The target is a lactoylglutathione lyase-like lyase.

Target sequence: MAIAFNHTIVAAADREESARFFTEIFGLPPAKEFGPFLAVEVSNGVSLDFATARNADFPPQHYAFLVSEDDFDAIYGRIRERGLQHWADPRGRHSGEINHNDGGRGVYFQDPGGHYLEILTRPYGSGGDAQA

Starting nanobody, numbered sequentially along the chain: DVQLVESGGGLVHPGGSLRLSCAASGRTSSIKNVGWFRQAPGKDREFVAAIYWKGGSTYYADSVQGRFTISRDNDKNSVYLQMNSLKPEDTAVYYCAALASVLVGGRREHYVYWGRGTQVTVSS

Folding the sequences together gives this model.
């Protein structure tokens, strides 16, 4: 089977603000402008194409990123340094906490467009000890 | 190592039509988007139209929406800009550009390749 996710358009109220937020939090190179898009590549070659929405009332989406333990430390460090609100769960019940699901770590936060971003160090359902 | 060659520019009366072509060669498998940009004398280069290389979704600047159509030929590694209802304000050098995904030092990054441009003049 050779199906790979290649890219998606990420709606933004202001594409500059959203792309800069993403690259600064994730520690990635600045976005590359091409017409309506500010394009950001993540490490497996998938592109996030940030575009200012014609209609500011776009529905929030959920984007989750599998990261290494070291990258989690760096990203979470920047989340805390900036005082960003974050949660251990998608329902927002554990504000200011991270989770240890599947024996790894995970955390949720929002981008400027209102999308829910998540970083996690182990895939969902991969097992392991979540009792930290 | 993506090369882009534009053709089809020229002089046309207001209300007329032109079709620009952009032929891509080299590492075309790395291309994600192809687009047209234009630069009028004394102005900054501006976006005109773009197409995703494989999927074919299209995007247009407001100033050309409904008058210009970007398309690609599946077999020829080529992108076209059909320009209808041309106005003097469309006078510019038109550039083909490609956004590609390249590996630089083991990291994937975006890079933009540009053609040399083709002149379009809309004049009585």
């Amino acid at each position: 089977m050779a199906i790979a996710f290649n890219h998606t358009i990420v709606a933004a109220a202001d594409r500059e603000e959203s792309a800069r937020f993403f690259t600064e939090i994730f520690g990635l190179p600045p976005a590359k402008e091409f017409g309506p898009f500010l394009a950001v590549e993540v490490s497996n070659g998938v592109s996030l194409d940030f575009a200012t929405a014609r209609n500011a009332d776009f529905p929030p989406q959920h984007y989750a990123f599998l990261v290494s333990e070291d990258d989690f430390d760096a990203i979470y460090g920047r989340i805390r340094e900036r005082g960003l609100q974050h949660w251990a769960d998608p329902r927002g019940r554990h504000s200011g906490e991270i989770n240890h699901n599947d024996g790894g770590r995970g955390v949720y936060f929002q981008d400027p467009g209102g999308h829910y971003l998540e970083i996690l160090t182990r895939p969902y359902g991969s097992g392991g000890d979540a009792q930290a | 190592d993506v090369q882009l060659v534009e053709s089809g520019g020229g002089l046309v009366h207001p209300g007329g039509s032109l079709r620009l072509s952009c032929a891509a060669s080299g590492r075309t498998s790395s291309i994600k988007n192809v687009g047209w940009f234009r630069q009028a004398p004394g102005k900054d280069r501006e976006f005109v139209a773009a197409i995703y290389w494989k999927g074919g979704s299209t995007y247009y600047a407001d100033s050309v929406q409904g008058r210009f159509t970007i398309s690609r030929d599946n077999d020829k590694n080529s992108v076209y800009l059909q320009m209808n209802s041309l106005k003097p304000e469309d006078t510019a050098v038109y550039y083909c550009a490609a956004l590609a995904s390249v590996l630089v030092g083991g990291r994937r990054e975006h890079y933009v390749y540009w053609g040399r441009g083709t002149q379009v003049t809309v004049s009585s």

All structures and binding effects described here are computational predictions, not experimental measurements.

The first variant is H110L, in the binder's CDR3, where the histidine rests against the target's strand residues K32, A39, V40 and E41. The change makes for a better predicted binder and becomes the running best. Leucine keeps these contacts except V40, while the binder's Y52 gains target I9 and its V112 gains target K32. A nonpolar side chain probably suits the surface formed by A39 and the carbon stems of the charged residues.

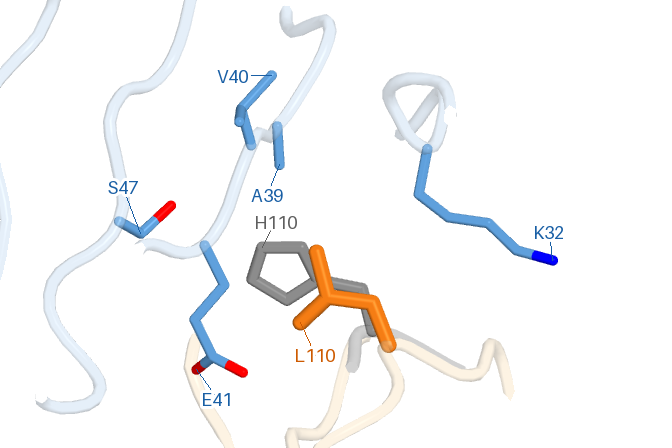
H110L beside target K32, A39, V40, E41 and S47, with the old side chain gray, the new one orange and target residues blue. Dashes in these pictures mark polar contacts in a single prediction; the text goes by what most predictions agree on, which may be fewer bonds.

L110V shortens that leucine, which touches target K32, A39 and E41. Predicted binding worsens. Valine loses A39, although the binder's R108 picks up target G45. Being nonpolar is apparently not enough here, and the side chain also needs reach.

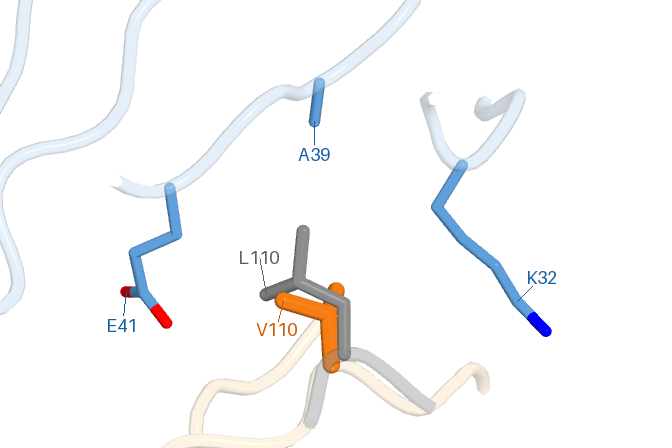
L110V with target K32, A39 and E41.

The next variant combines K32L in CDR1 with S101K in CDR3. In the running best, the binder's K32 forms a salt bridge with target E41, hydrogen-bonds to the backbone of G45 and touches S47, while the binder's S101 hydrogen-bonds to the same E41. The predicted outcome is a large loss. L32 makes no consistent contact, K101 takes over the bonds to target E41 and G45, and the binder's L110 loses E41. Supplying those bonds from another position evidently does not compensate, though the two changes cannot be judged separately.

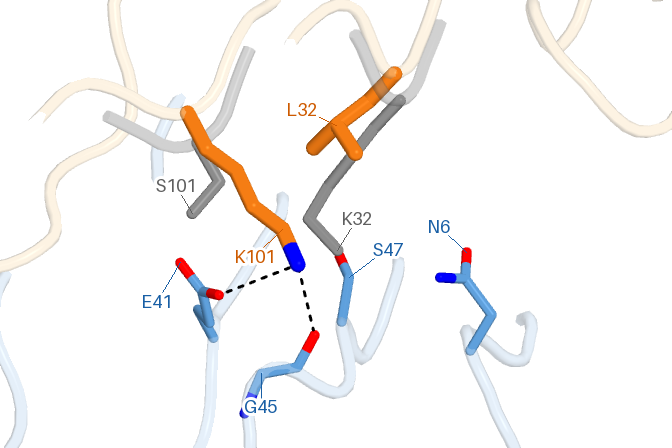
K32L and S101K with target N6, E41, G45 and S47.

L110Y puts an aromatic ring in place of the leucine lying against target K32, A39 and E41. When it is introduced into the running best, modelled binding declines. Tyrosine touches the same residues, and the binder's K32 gains a salt bridge to target D49, but its V112 loses target K32. The ring may be bulky enough to disturb its neighbors, which would make leucine the best fit of the sizes tried.

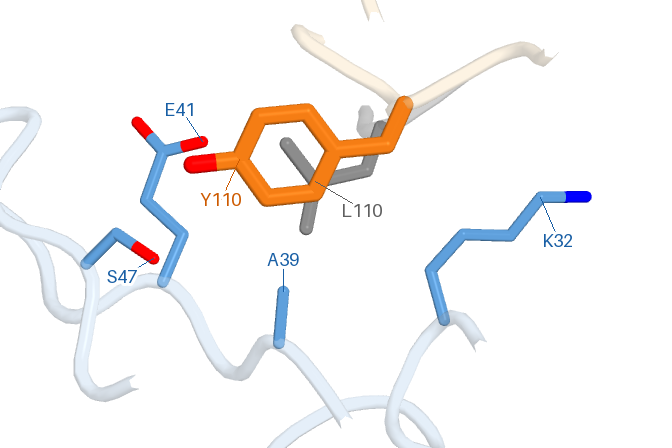
L110Y with target K32, A39, E41 and S47.

S101L replaces the serine that hydrogen-bonds to target E41. As a result, predicted affinity decreases. Leucine touches E41 but cannot hydrogen-bond through its side chain, and the binder's R108 loses contact with that glutamate. Added bulk beside the carboxylate is a plausible cause.

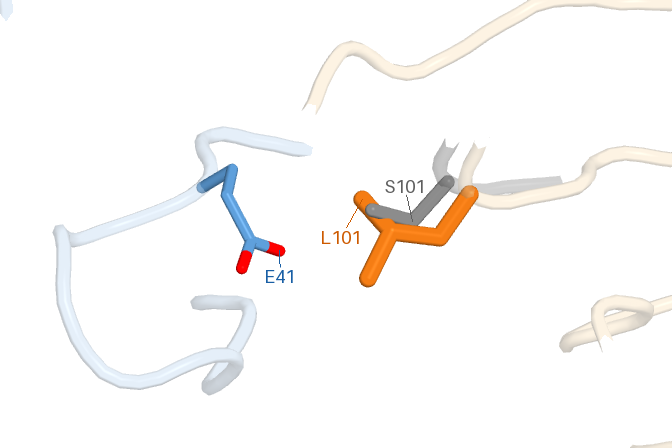
S101L with target E41.

K32E and L99D come together, changing the binder lysine that engages target E41, G45 and S47 and the CDR3 leucine that rests on target F34. The pair is predicted to reduce affinity sharply. The variant cannot be placed reliably on the target, so there are no new contacts to read. Either change could be responsible: E32 would face a like charge at E41, and D99 would put a charge against an aromatic ring.

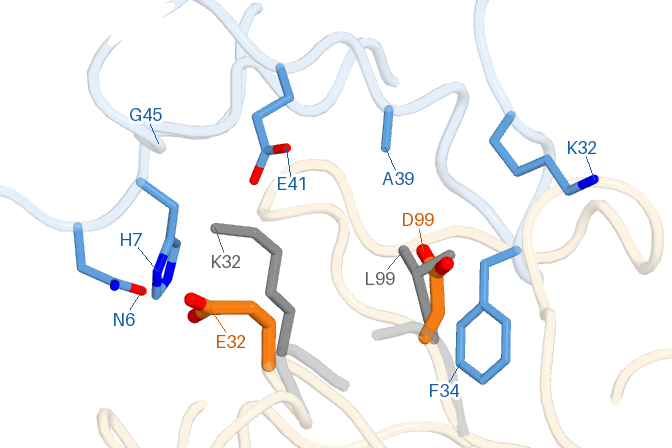
K32E and L99D laid onto the earlier design's pose, with target N6, H7, K32, F34, A39, E41 and G45.

Y52D changes a CDR2 tyrosine that touches the target's strand residues H7, I9 and F37 and hydrogen-bonds to D49. It makes for a worse predicted binder. Aspartate only grazes H7 and loses the other contacts. It is probably too short to span this site, and it carries the same charge as D49.

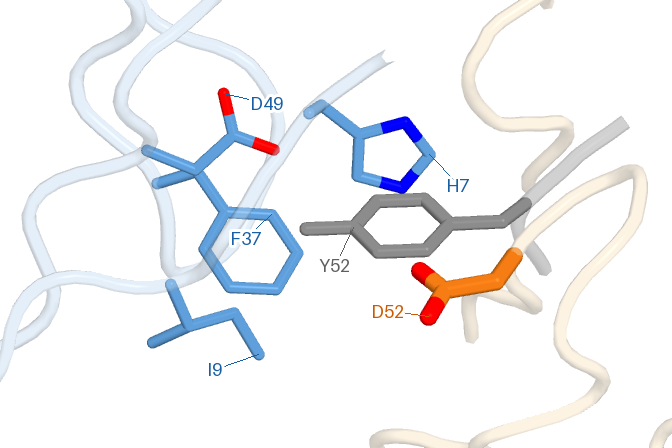
Y52D with target H7, I9, F37 and D49.

Y52H alters the same tyrosine, with its contacts to target H7, I9, F37 and D49, and is paired with A97T in CDR3, where alanine sits against target F34. Predicted binding worsens greatly, and no dependable binding arrangement emerges. Histidine may fall short of D49, or the branched threonine may crowd F34, but this variant cannot tell us which matters.

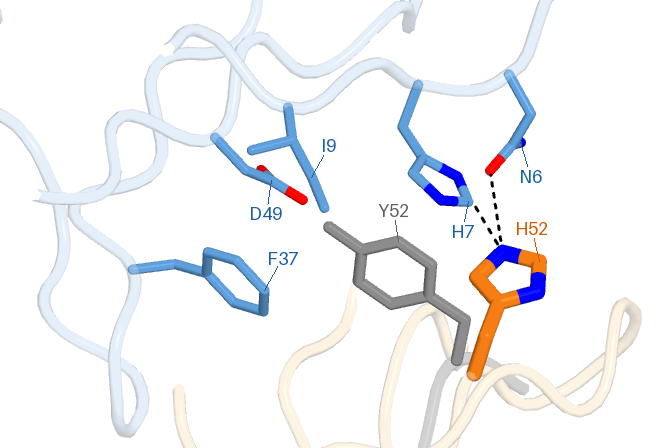
Y52H with target N6, H7, I9, F37 and D49.

L99H changes only the binder leucine that lies on target F34. The computed outcome is a large loss, with the binder's placement left uncertain. A likely explanation is that the polar, flat imidazole is a poor substitute for an aliphatic side chain against this phenylalanine.

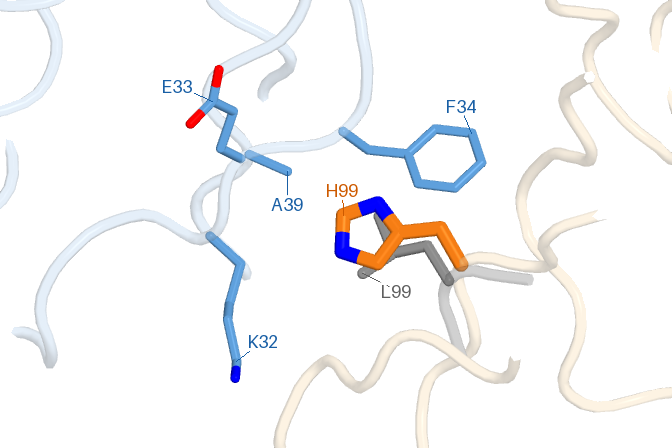
L99H with target K32, E33, F34 and A39.

L99I swaps that leucine, the partner of target F34, for its isomer. Predicted binding holds about steady, and the running best keeps leucine. Isoleucine retains F34 and also touches target K32. Set beside the histidine result, this suggests that position 99 needs nonpolar character but allows some freedom in branching.

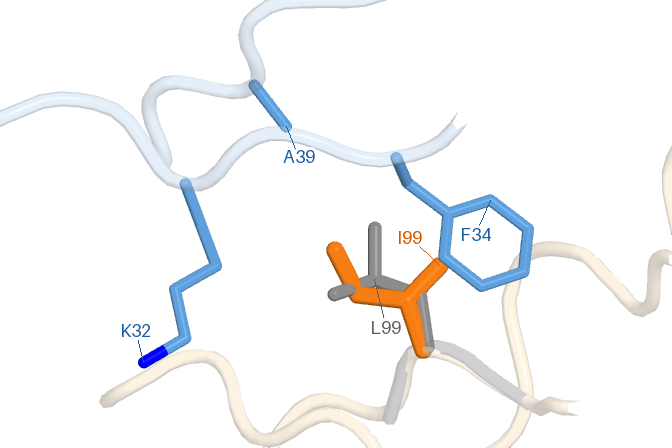
L99I with target K32, F34 and A39.

A97Y greatly enlarges the binder alanine that touches target F34. Expected affinity falls steeply. Tyrosine still touches F34 and adds a hydrogen bond to the backbone of target G35, but the surroundings rearrange. The binder's F37 and V112 lose target F34, its A50 and Y52 meet that ring instead, its F37 gains target E33, and its Y52 loses target I9. The tyrosine seems to push F34 out of its usual seat, at a cost that the new hydrogen bond does not repay.

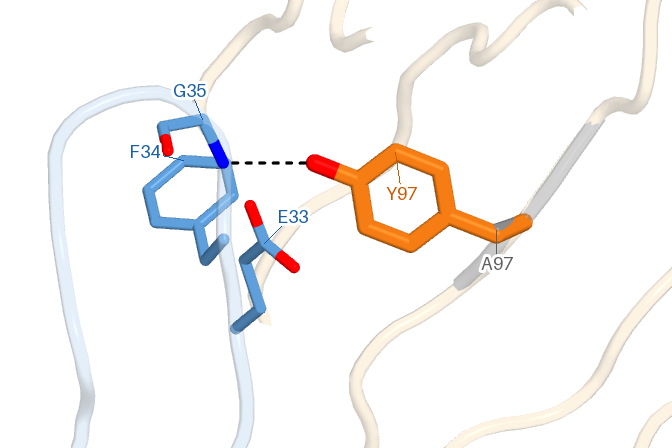
A97Y with target E33, F34 and G35, the old binder laid onto the new pose.

S101G removes the binder side chain that hydrogen-bonds to target E41. The change is roughly neutral for predicted affinity and is not carried forward. Glycine makes only marginal contact with E41, while the binder's R108 gains target G45 and its L110 gains target V40. The serine's hydrogen bond therefore looks dispensable, which supports bulk as the problem with S101L.

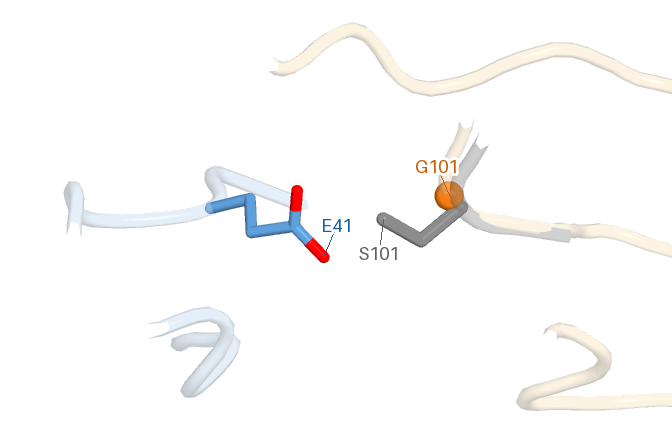
S101G with target E41.

A97F places a purely nonpolar ring where the binder's alanine meets target F34. It makes for a far worse predicted binder, and the complex has no trustworthy arrangement. Since phenylalanine and tyrosine both fare badly, the difficulty is probably ring size rather than the tyrosine hydroxyl.

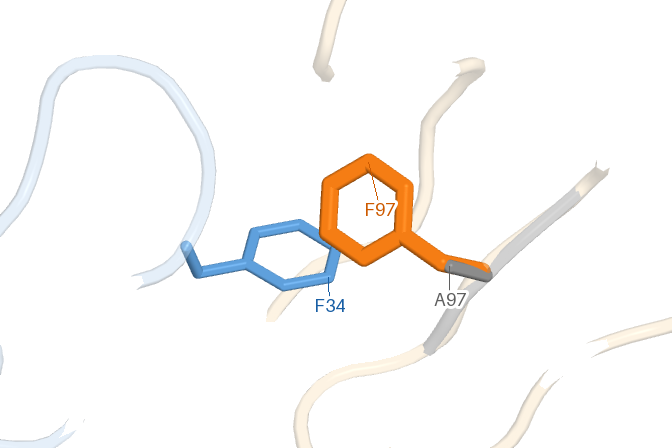
A97F laid onto the earlier design's pose, with target F34.

Y52E puts glutamate in place of the tyrosine that spans target H7, I9, F37 and D49. Modelled binding worsens. Glutamate touches H7 and hydrogen-bonds to it, but loses I9, F37 and D49. It reaches further than aspartate and still falls behind tyrosine, consistent with negative charge being unwelcome near D49.

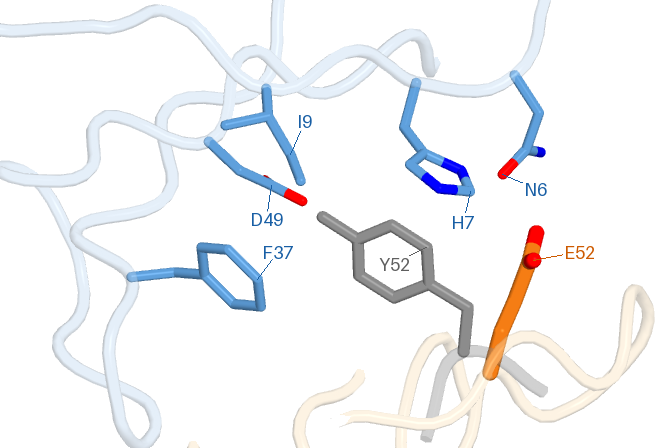
Y52E with target N6, H7, I9, F37 and D49.

S101N exchanges the serine bonded to target E41 for a larger polar residue. The predicted outcome is a loss. Asparagine keeps the hydrogen bond, so the contacts do not explain the result. Across the single changes here, size offers the simplest reading: glycine matches serine, whereas leucine and asparagine fall behind.

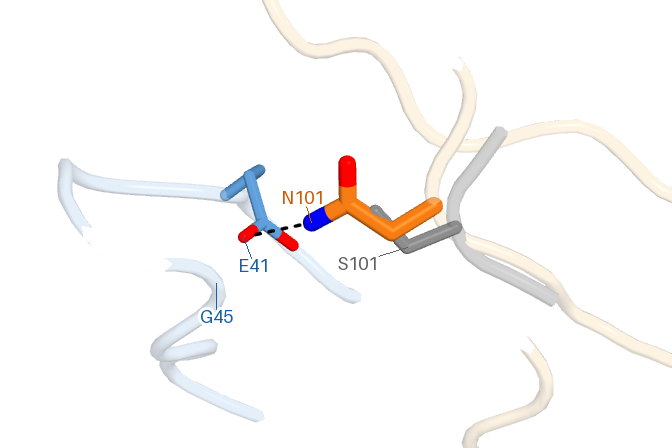
S101N with target E41 and G45.

A98D changes a CDR3 alanine that only brushes target F34. When it is introduced, predicted binding declines sharply and the binder's position becomes unreliable. So slight an original contact explains little. Aspartate may bury a charge near F34 or disturb the base of CDR3, which holds positions 97 and 99 against that ring.

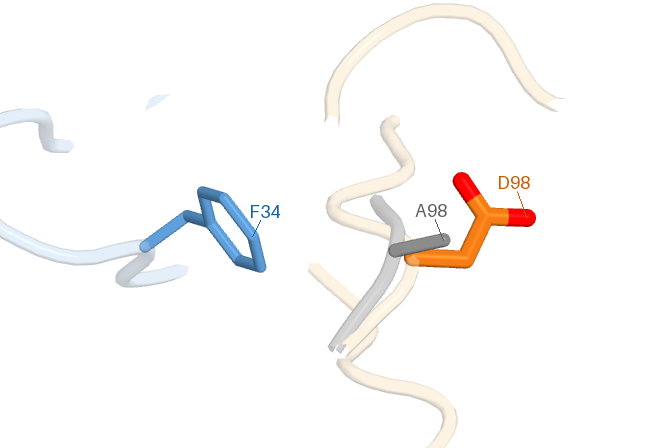
A98D laid onto the earlier design's pose, with target F34.

S29D and Y52R arrive together. The binder's S29, in CDR1, has no consistent target contact, and its Y52 touches target H7, I9 and F37 and hydrogen-bonds to D49. Predicted affinity increases, and both changes enter the running best. D29 likewise stays out of steady contact, while R52 keeps H7, gives up I9 and F37, and forms a salt bridge with D49. That charge pairing is a plausible reason and fits the losses with acids at position 52, but neither change is tested alone, so D29 may contribute too.

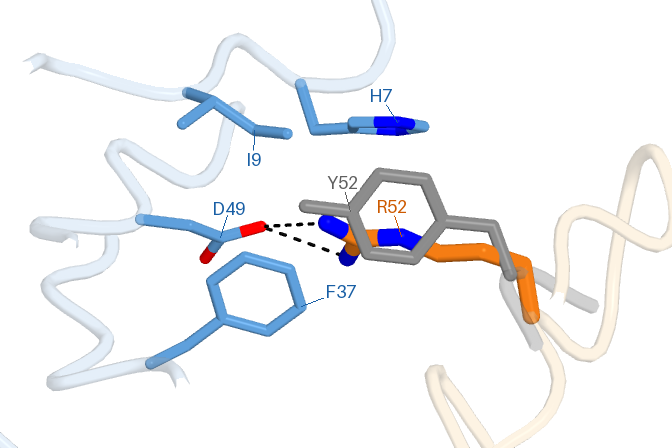
Y52R with target H7, I9, F37 and D49.

N33M changes a CDR1 asparagine that lies against target F34. It is predicted to enhance affinity and joins the running best. Methionine keeps F34 and also reaches target F37. Its flexible, nonpolar side chain probably suits these aromatic rings better than a short polar amide does.

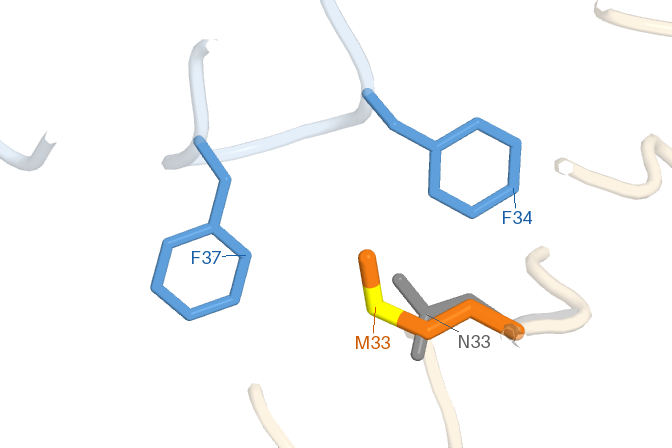
N33M with target F34 and F37.

The best design overall carries S29D, N33M, Y52R and H110L. It is predicted to bind far better than the starting nanobody, and its interface is modelled with confidence.

Final sequence: DVQLVESGGGLVHPGGSLRLSCAASGRTDSIKMVGWFRQAPGKDREFVAAIRWKGGSTYYADSVQGRFTISRDNDKNSVYLQMNSLKPEDTAVYYCAALASVLVGGRRELYVYWGRGTQVTVSS

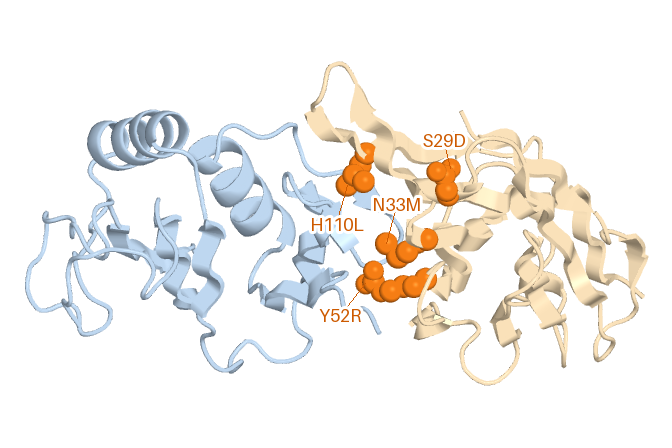
The whole final complex, with the target pale blue, the binder pale orange and side chains that differ from the start as orange spheres.

The predictions favor, above all, a close nonpolar fit around target F34, which the binder's M33, F37, A97, L99 and V112 surround. They favor methionine over asparagine at 33, alanine at 97 and 98, and leucine or isoleucine at 99. Aromatic rings at 97, aspartate at 98 and histidine at 99 all bring large predicted losses. The binder's framework F37 and F47 cover the adjoining target loop at G35 and P36, and its Y59 meets target F37, though alternatives at these positions are untested.

Around target E41, the predictions favor keeping the binder's K32, with its salt bridge and its hydrogen bond to the G45 backbone, although that lysine is only ever changed alongside another residue. Position 101 does best small, as serine or glycine. Position 110 does best as leucine, which covers target K32, A39, V40 and E41 in the final model, with valine apparently too short and tyrosine too bulky.

Near target H7 and D49, the predictions favor a long hydrogen-bond donor at binder position 52, either tyrosine or the arginine that arrives with D29, and they disfavor acids. The final model also has the binder's D62 paired with target R54, its R107 against P29 and its R108 beside S43, E41 and G45, but the importance of those contacts is untested. Overall, the predictions favor a binder that encloses F34 without crowding it and offers positive charge to E41 and D49.